The target is B42, a bacterial protein, and the sequence used here may be a single domain of it. The binding site combines a helical face rich in hydrophobic side chains with neighboring loops, including an extended stretch near the C-terminus.

Target sequence: MIEAGLDILTLAEVASYLRVTKRTLYRLAQEGTLPAFKLGGTWRFRRDELNQWITENIGKQRIGDP

The binder is a 120-residue nanobody that starts as: QVKLQQSGGGLVQPGGSLRLSCAASESISRFIAMGWYRQAPGNQRELVATILAGGTTDYADSVKGRFTISRDNAKNTVYLQMNNLEPGDTAVYYCNLGRLLSSGGIYDYWGQGTQVTVSS

Structure prediction before any mutation:
Amino acid sequence: MIEAGLDILTLAEVASYLRVTKRTLYRLAQEGTLPAFKLGGTWRFRRDELNQWITENIGKQRIGDP
Amino acid sequence: QVKLQQSGGGLVQPGGSLRLSCAASESISRFIAMGWYRQAPGNQRELVATILAGGTTDYADSVKGRFTISRDNAKNTVYLQMNNLEPGDTAVYYCNLGRLLSSGGIYDYWGQGTQVTVSS
């Protein structure tokens, strides 16, 4: 059974979701910057892992920084 | 340069309601997360509510059931509806929009802050 938080997303879907180019997302996945795995030579992403990663990384800068 | 303009704060009696607004100078669809934080004097800034690009919301325990975060992409505005306000909600409220950089870092844009005061 697949819950919405367990969705497996393609590179194109995640690029749209994260508001970045596919080229940037491909590089970030290869570098291990964000949670990703390969399936048959293409990058795949788990939605719940991406959401956790966003939550862990947002809001860390001081107010007043550009 | 992204600019965030906040409005909607003020003085309210306990039990009252306010809606905070945060208007962005560019499309809010370009951000991976949007949120509201608050800071009372002498305290650290605390997370109040977030909405992720995919629509997932999360709230601090102290505001669950009373506050609702929402957005209007057409108006490039993020909202915080605050109901049943308590004196403990008194703080400066800041909106935050986060953008994923090509480096993989997240850059946070902050609004100027708006005072919310709950007192009789």

Numbering runs sequentially along each chain and follows no antibody scheme. The structures and binding changes described here are computed predictions, not observations. Each design makes its swaps in the baseline, the best binder so far.

The first design makes D58L in CDR2 and Y107E in CDR3. The binder's Asp58 has no lasting contact, while its Tyr107 rests against target Gln61 and Pro66 and hydrogen bonds to the proline's backbone. The pair is likely an improvement, and it becomes the baseline. Leu58 only grazes target Thr55, Glu107 only grazes target Gln61, and some other contacts with the C-terminal stretch disappear. The contacts do not explain the gain.

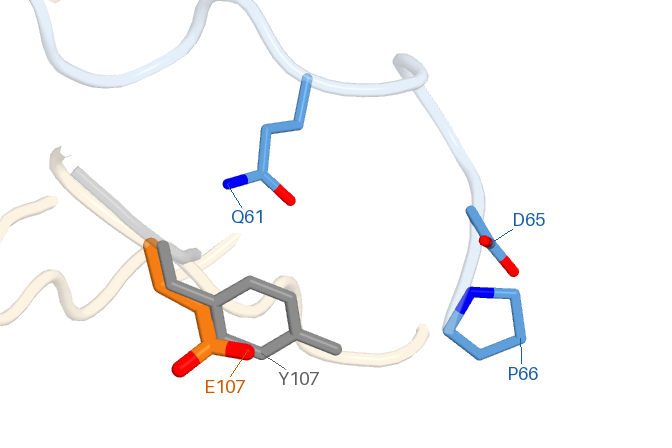
Y107E, with the old side chain in gray, the new one in orange, and target Gln61, Asp65 and Pro66 in blue. In every panel, a dashed line is a polar contact in that particular model; the description keeps to bonds found in a majority of the models.

The next design combines S29V in CDR1 with L100Y in CDR3. Ser29 makes a backbone hydrogen bond to target Arg19, and Leu100 lies in a hydrophobic patch formed by target Leu18, Val20 and Trp53. Predicted binding goes down sharply, and the baseline stays. No reliable bound structure emerges. A larger, more polar ring may suit the patch less well than leucine, but the two swaps cannot be separated here.

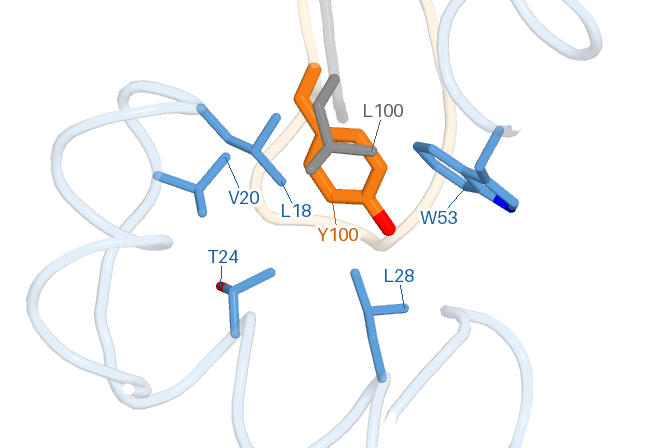
L100Y beside target Leu18, Val20, Thr24, Leu28 and Trp53.

L100W changes only that leucine, placing a tryptophan where it meets the same patch. If we introduce this swap, we can expect much looser binding, so Leu100 stays. Again the binder cannot be placed with confidence. Since this swap stands alone, hydrophobicity is evidently not enough here, and the broad, rigid indole probably fits worse than a compact aliphatic side chain.

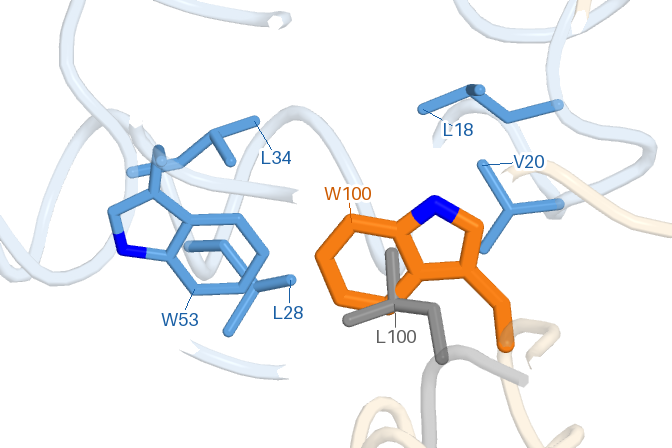
L100W beside target Leu18, Val20, Leu28, Leu34 and Trp53.

L97I and G104S both fall in CDR3. Leu97 brushes target Ile58, and Gly104 lies just within reach of target Leu28, Thr33 and Trp53. The swaps leave the nanobody a weaker binder in the prediction and are dropped. Ile97 keeps the same light touch, Ser104 holds no contact, and the binder's Leu100 now also meets target Leu28. Adding a beta branch or removing a glycine could alter the loop's shape, so either may be responsible.

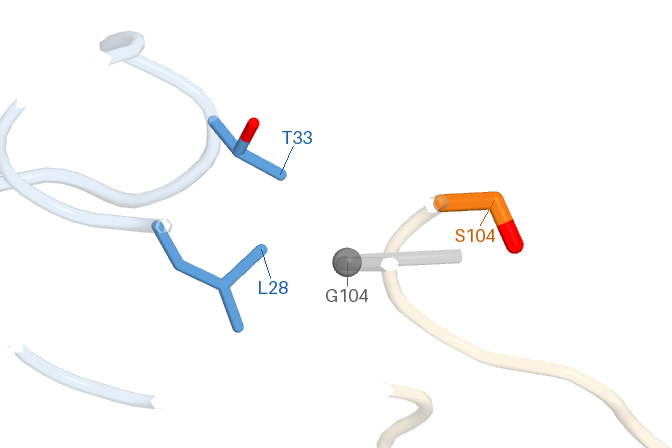
G104S near target Leu28 and Thr33.

N96S and E107D each shorten a CDR3 side chain. Asn96 lightly touches target Ile58 and Gly59, as Glu107 does target Gln61. In terms of predicted binding, this is a step backward from the baseline, which is retained. Neither new residue keeps a contact, although framework Trp110 gains packing against target Gln61. Lost reach is a plausible cause, but the original contacts are faint.

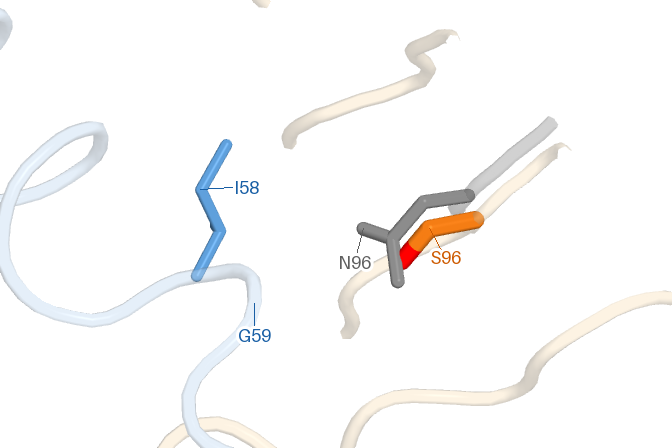
N96S near target Ile58 and Gly59.

S29G and L97K replace the serine whose backbone bonds to target Arg19 and the leucine that brushes target Ile58. Once they are made, the modelled interaction is undermined, and neither is kept. Gly29 loses the bond, while Lys97 still only skims target Ile58. The binder's Asp108 regains contacts with target Gly59 and Lys60, without rescuing the design. Glycine may make CDR1 too mobile to hold its bond, though the lysine could also carry a cost.

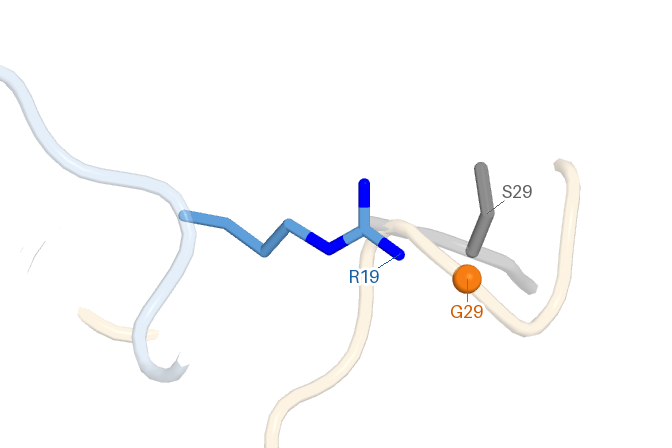
S29G near target Arg19.

Another design pairs R30V in CDR1 with L58P in CDR2. Both old residues are peripheral, with Arg30 just reaching target Arg19 and Leu58 just reaching target Thr55. The pair is likely a wash, and the baseline is unchanged. Val30 remains marginal, Pro58 loses contact, and the binder's Thr56 gains a hydrogen bond to target Asn51. These positions seem tolerant, unless opposing effects cancel.

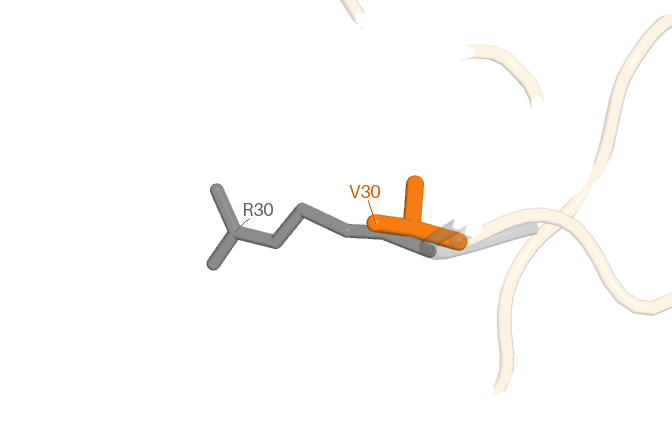
R30V, with no target residue close enough to be drawn.

G104D puts a carboxylate on the CDR3 glycine that skirts target Leu28, Thr33 and Trp53. Computed binding goes down, so the glycine stays. Asp104 makes only a glancing contact with target Arg27 and forms no salt bridge. Packing shifts elsewhere, with target Ile58 gaining the binder's Ile32 and losing its Asp108. Together with the earlier serine design, this suggests that the loop benefits from glycine's small size or backbone freedom.

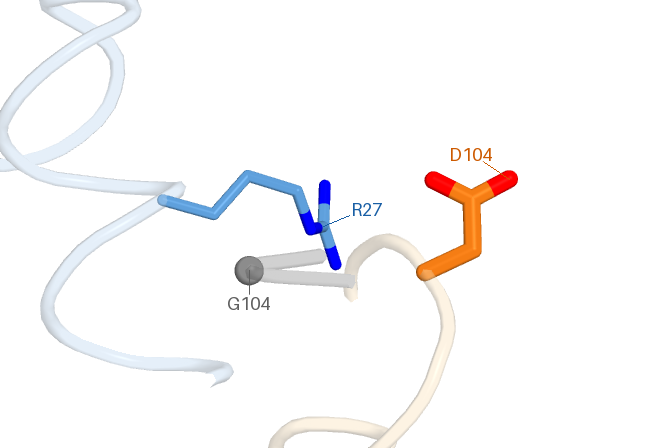
G104D near target Arg27, with the old binder laid onto the new pose.

A53K and G54N alter neighbors in CDR2. Ala53 packs against target Tyr17 and makes a backbone hydrogen bond to it, and Gly54 grazes the same residue. With both swaps introduced, the expected result is looser binding, and they are set aside. Both new side chains lie against target Tyr17, but the binder's Lys53 and Arg30 sit close to target Arg19. The backbone bonds from binder positions 29 and 53 are also gone. Repulsion among positive charges is a likely contributor.

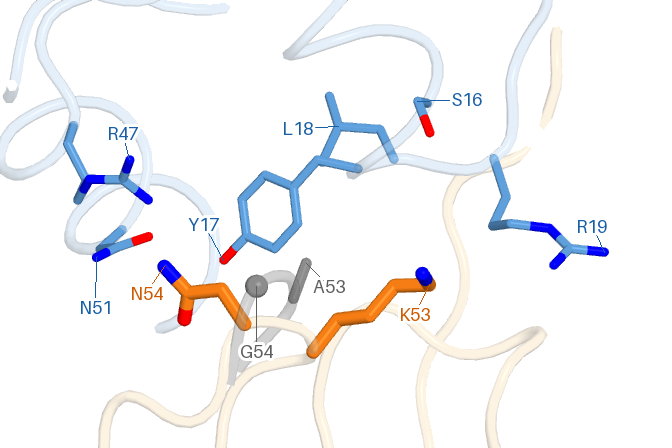
A53K and G54N among target Ser16, Tyr17, Leu18, Arg19, Arg47 and Asn51.

T56K in CDR2 comes with N96H in CDR3. Thr56 has faint contacts with target Tyr17, Arg47 and Asn51, and Asn96 with target Ile58 and Gly59. For predicted binding, this is an improvement over the baseline, and both swaps carry forward. Lys56 only brushes target Asn51, whereas His96 packs against target Ile58. The binder's Leu58 settles onto target Thr55, and its Asp108 trades packing on target Ile58 for contacts with Gly59 and Lys60. The imidazole may fill space at the start of the C-terminal stretch, although this design alone cannot assign the credit.

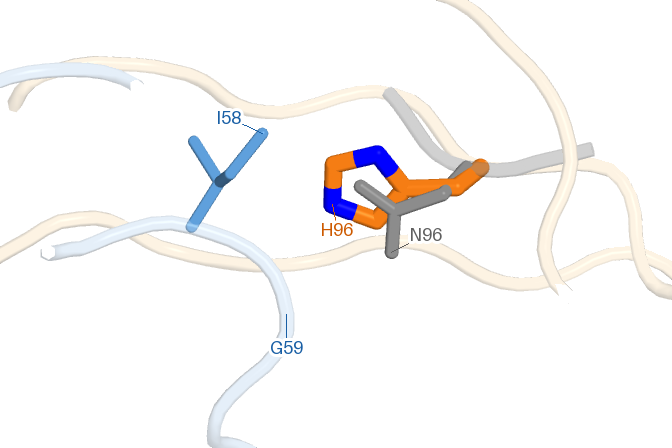
N96H beside target Ile58 and Gly59.

H96N returns the histidine lying against target Ile58 to asparagine and leaves the binder's Lys56 in place. Once this is done, the predicted interaction is weakened, so His96 is retained. Asn96 also packs against target Ile58, but the binder's Tyr37 and Asp108 lose their packing on target Gly59, and its Leu58 loses that on target Thr55. This isolates a benefit from histidine, which probably comes from how it seats the surrounding interface.

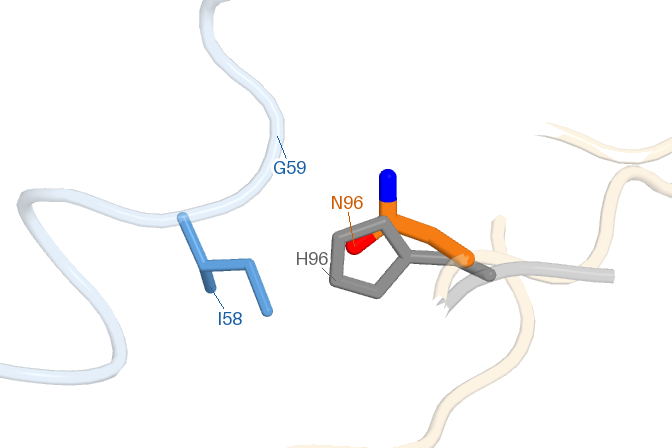
H96N beside target Ile58 and Gly59.

G54D adds an acidic side chain to CDR2, where the glycine only grazes target Tyr17. It leaves the nanobody a stronger predicted binder and joins the baseline. Asp54 lies against target Tyr17, forms a salt bridge with target Arg47 and hydrogen bonds to target Asn51. Framework Tyr37 also gains a bond to the backbone of target Ile58. The likely reason is charge complementarity, since a carboxylate can both pair with the arginine and accept a bond from the nearby amide.

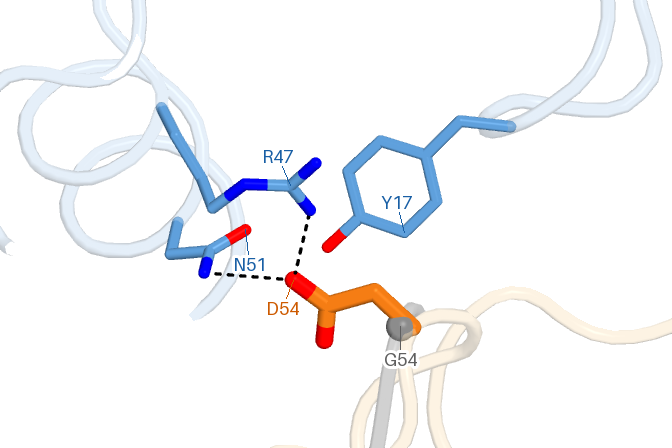
G54D beside target Tyr17, Arg47 and Asn51.

A53Y in CDR2 and G98A in CDR3 both add bulk. Ala53 packs only against target Tyr17, and Gly98 has no stable contact. In terms of modelled binding, the pair improves on the baseline, and both are adopted. Tyr53 spreads across target Tyr17, Leu18, Leu50, Asn51 and Ile54 and hydrogen bonds to that asparagine, while Ala98 meets target Ile58. The binder's Tyr37 loses its new bond, and its Asp54 no longer packs against target Tyr17. Both swaps plausibly help by covering hydrophobic surface, but their shares are not separated.

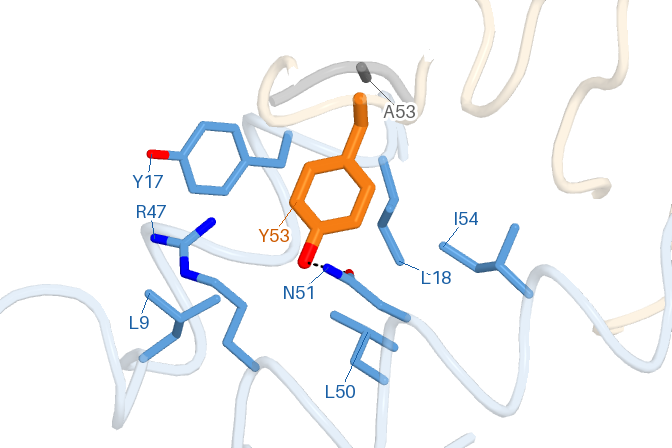
A53Y among target Leu9, Tyr17, Leu18, Arg47, Leu50, Asn51 and Ile54.

D54N is paired with S102A in CDR3. Asp54 holds the salt bridge to target Arg47 and the hydrogen bond to target Asn51, and Ser102 bonds through its backbone to target Arg27. With these swaps made, the computed interaction is undermined, and the baseline stands. Ala102 keeps the backbone bond, but Asn54 only skims the aspartate's former partners. Loss of the negative charge is the likelier cause, consistent with the result for G54D alone.

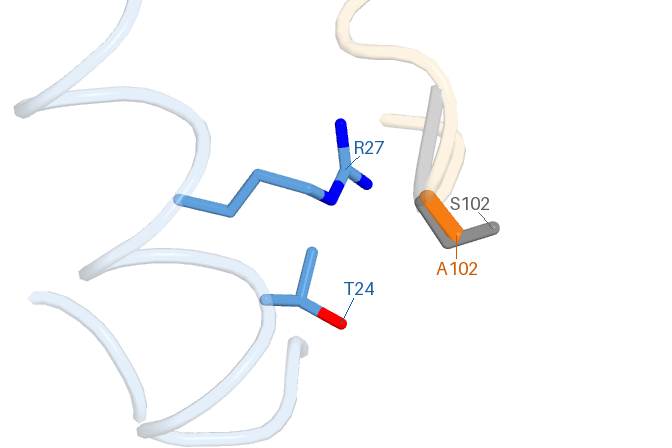
S102A near target Thr24 and Arg27.

Y53A and L100Y remove the ring that spans the target surface around Tyr17 and Asn51 and add one where leucine meets target Leu18, Val20 and Trp53. The pair is likely a large setback and is not kept. Ala53 reaches only target Tyr17. Tyr100 keeps leucine's partners and adds target Leu28, while the binder's Asp108 loses packing on target Gln61. A tyrosine can therefore be accommodated at position 100, though both designs containing it fare badly. The lost CDR2 packing probably matters too, and neither swap can take all the blame.

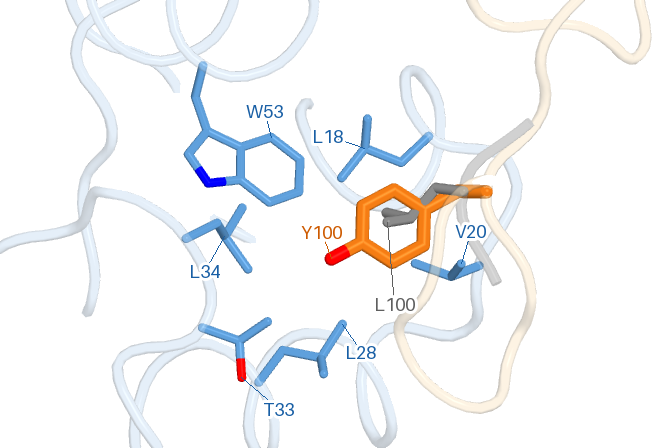
L100Y among target Leu18, Val20, Leu28, Thr33, Leu34 and Trp53.

D108Q replaces the CDR3 aspartate that hydrogen bonds to the backbone of target Gly59, Lys60 and Gln61 and packs along that stretch. Predicted binding stays put, and the baseline keeps Asp108. Gln108 retains the bond to target Gly59 and packs against target Ile58. Framework Arg45 loses its bonds to the target backbone and the binder's Ala33 loses its packing, while its Asp54 regains target Tyr17. The new packing may offset the losses, but the contacts do not clearly account for the even result.

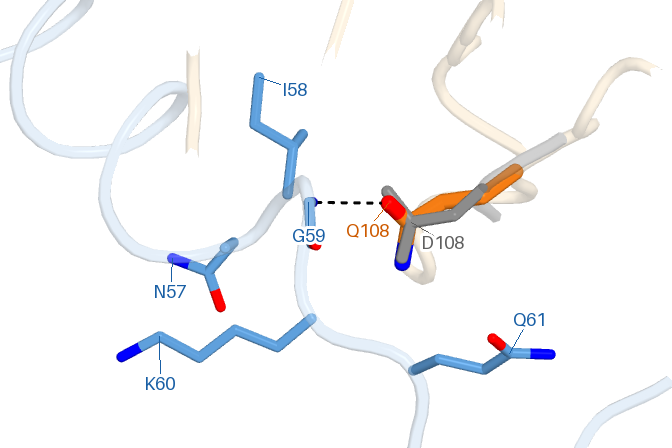
D108Q beside target Asn57, Ile58, Gly59, Lys60 and Gln61.

The best design overall carries A53Y, G54D, T56K, D58L, N96H, G98A and Y107E. It is predicted to bind far better than the starting nanobody, and its interface is modelled with confidence.

Its sequence is: QVKLQQSGGGLVQPGGSLRLSCAASESISRFIAMGWYRQAPGNQRELVATILYDGKTLYADSVKGRFTISRDNAKNTVYLQMNNLEPGDTAVYYCHLARLLSSGGIEDYWGQGTQVTVSS

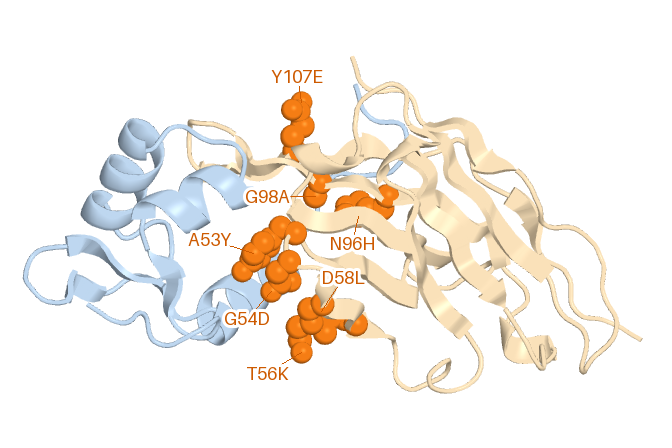
The final complex, with the target in pale blue, the binder in pale orange, and side chains that differ from the start as orange spheres.

The predictions favor a binder that covers B42's hydrophobic face with well-sized side chains and matches the charge at its edge. In CDR2, that means an aspartate at position 54 for target Arg47 and Asn51, and probably a tyrosine at 53 to span target Tyr17, Leu18, Leu50 and Ile54. In CDR3, they favor histidine at 96 and possibly alanine at 98 against target Ile58, leucine at 100 against target Leu18, Val20 and Trp53, and glycine at 104. The choices at binder positions 54, 96, 100 and 104 have the firmest support, because each is tested by a single swap.

Around this core, the favored design keeps backbone bonds from its Ser29 and Ser102 to target Arg19 and Arg27, along with hydrophobic packing from its Ile32 and Ile106. It holds the target's C-terminal stretch with framework Tyr37, Arg45, Tyr94 and Trp110 and with position 108, where aspartate and glutamine do about equally well. The predictions argue against large aromatics at binder position 100 and against replacing its Gly104. More tentatively, they disfavor added positive charge near target Arg19, replacing the binder's Ser29, and shortening its side chains at 96 and 107.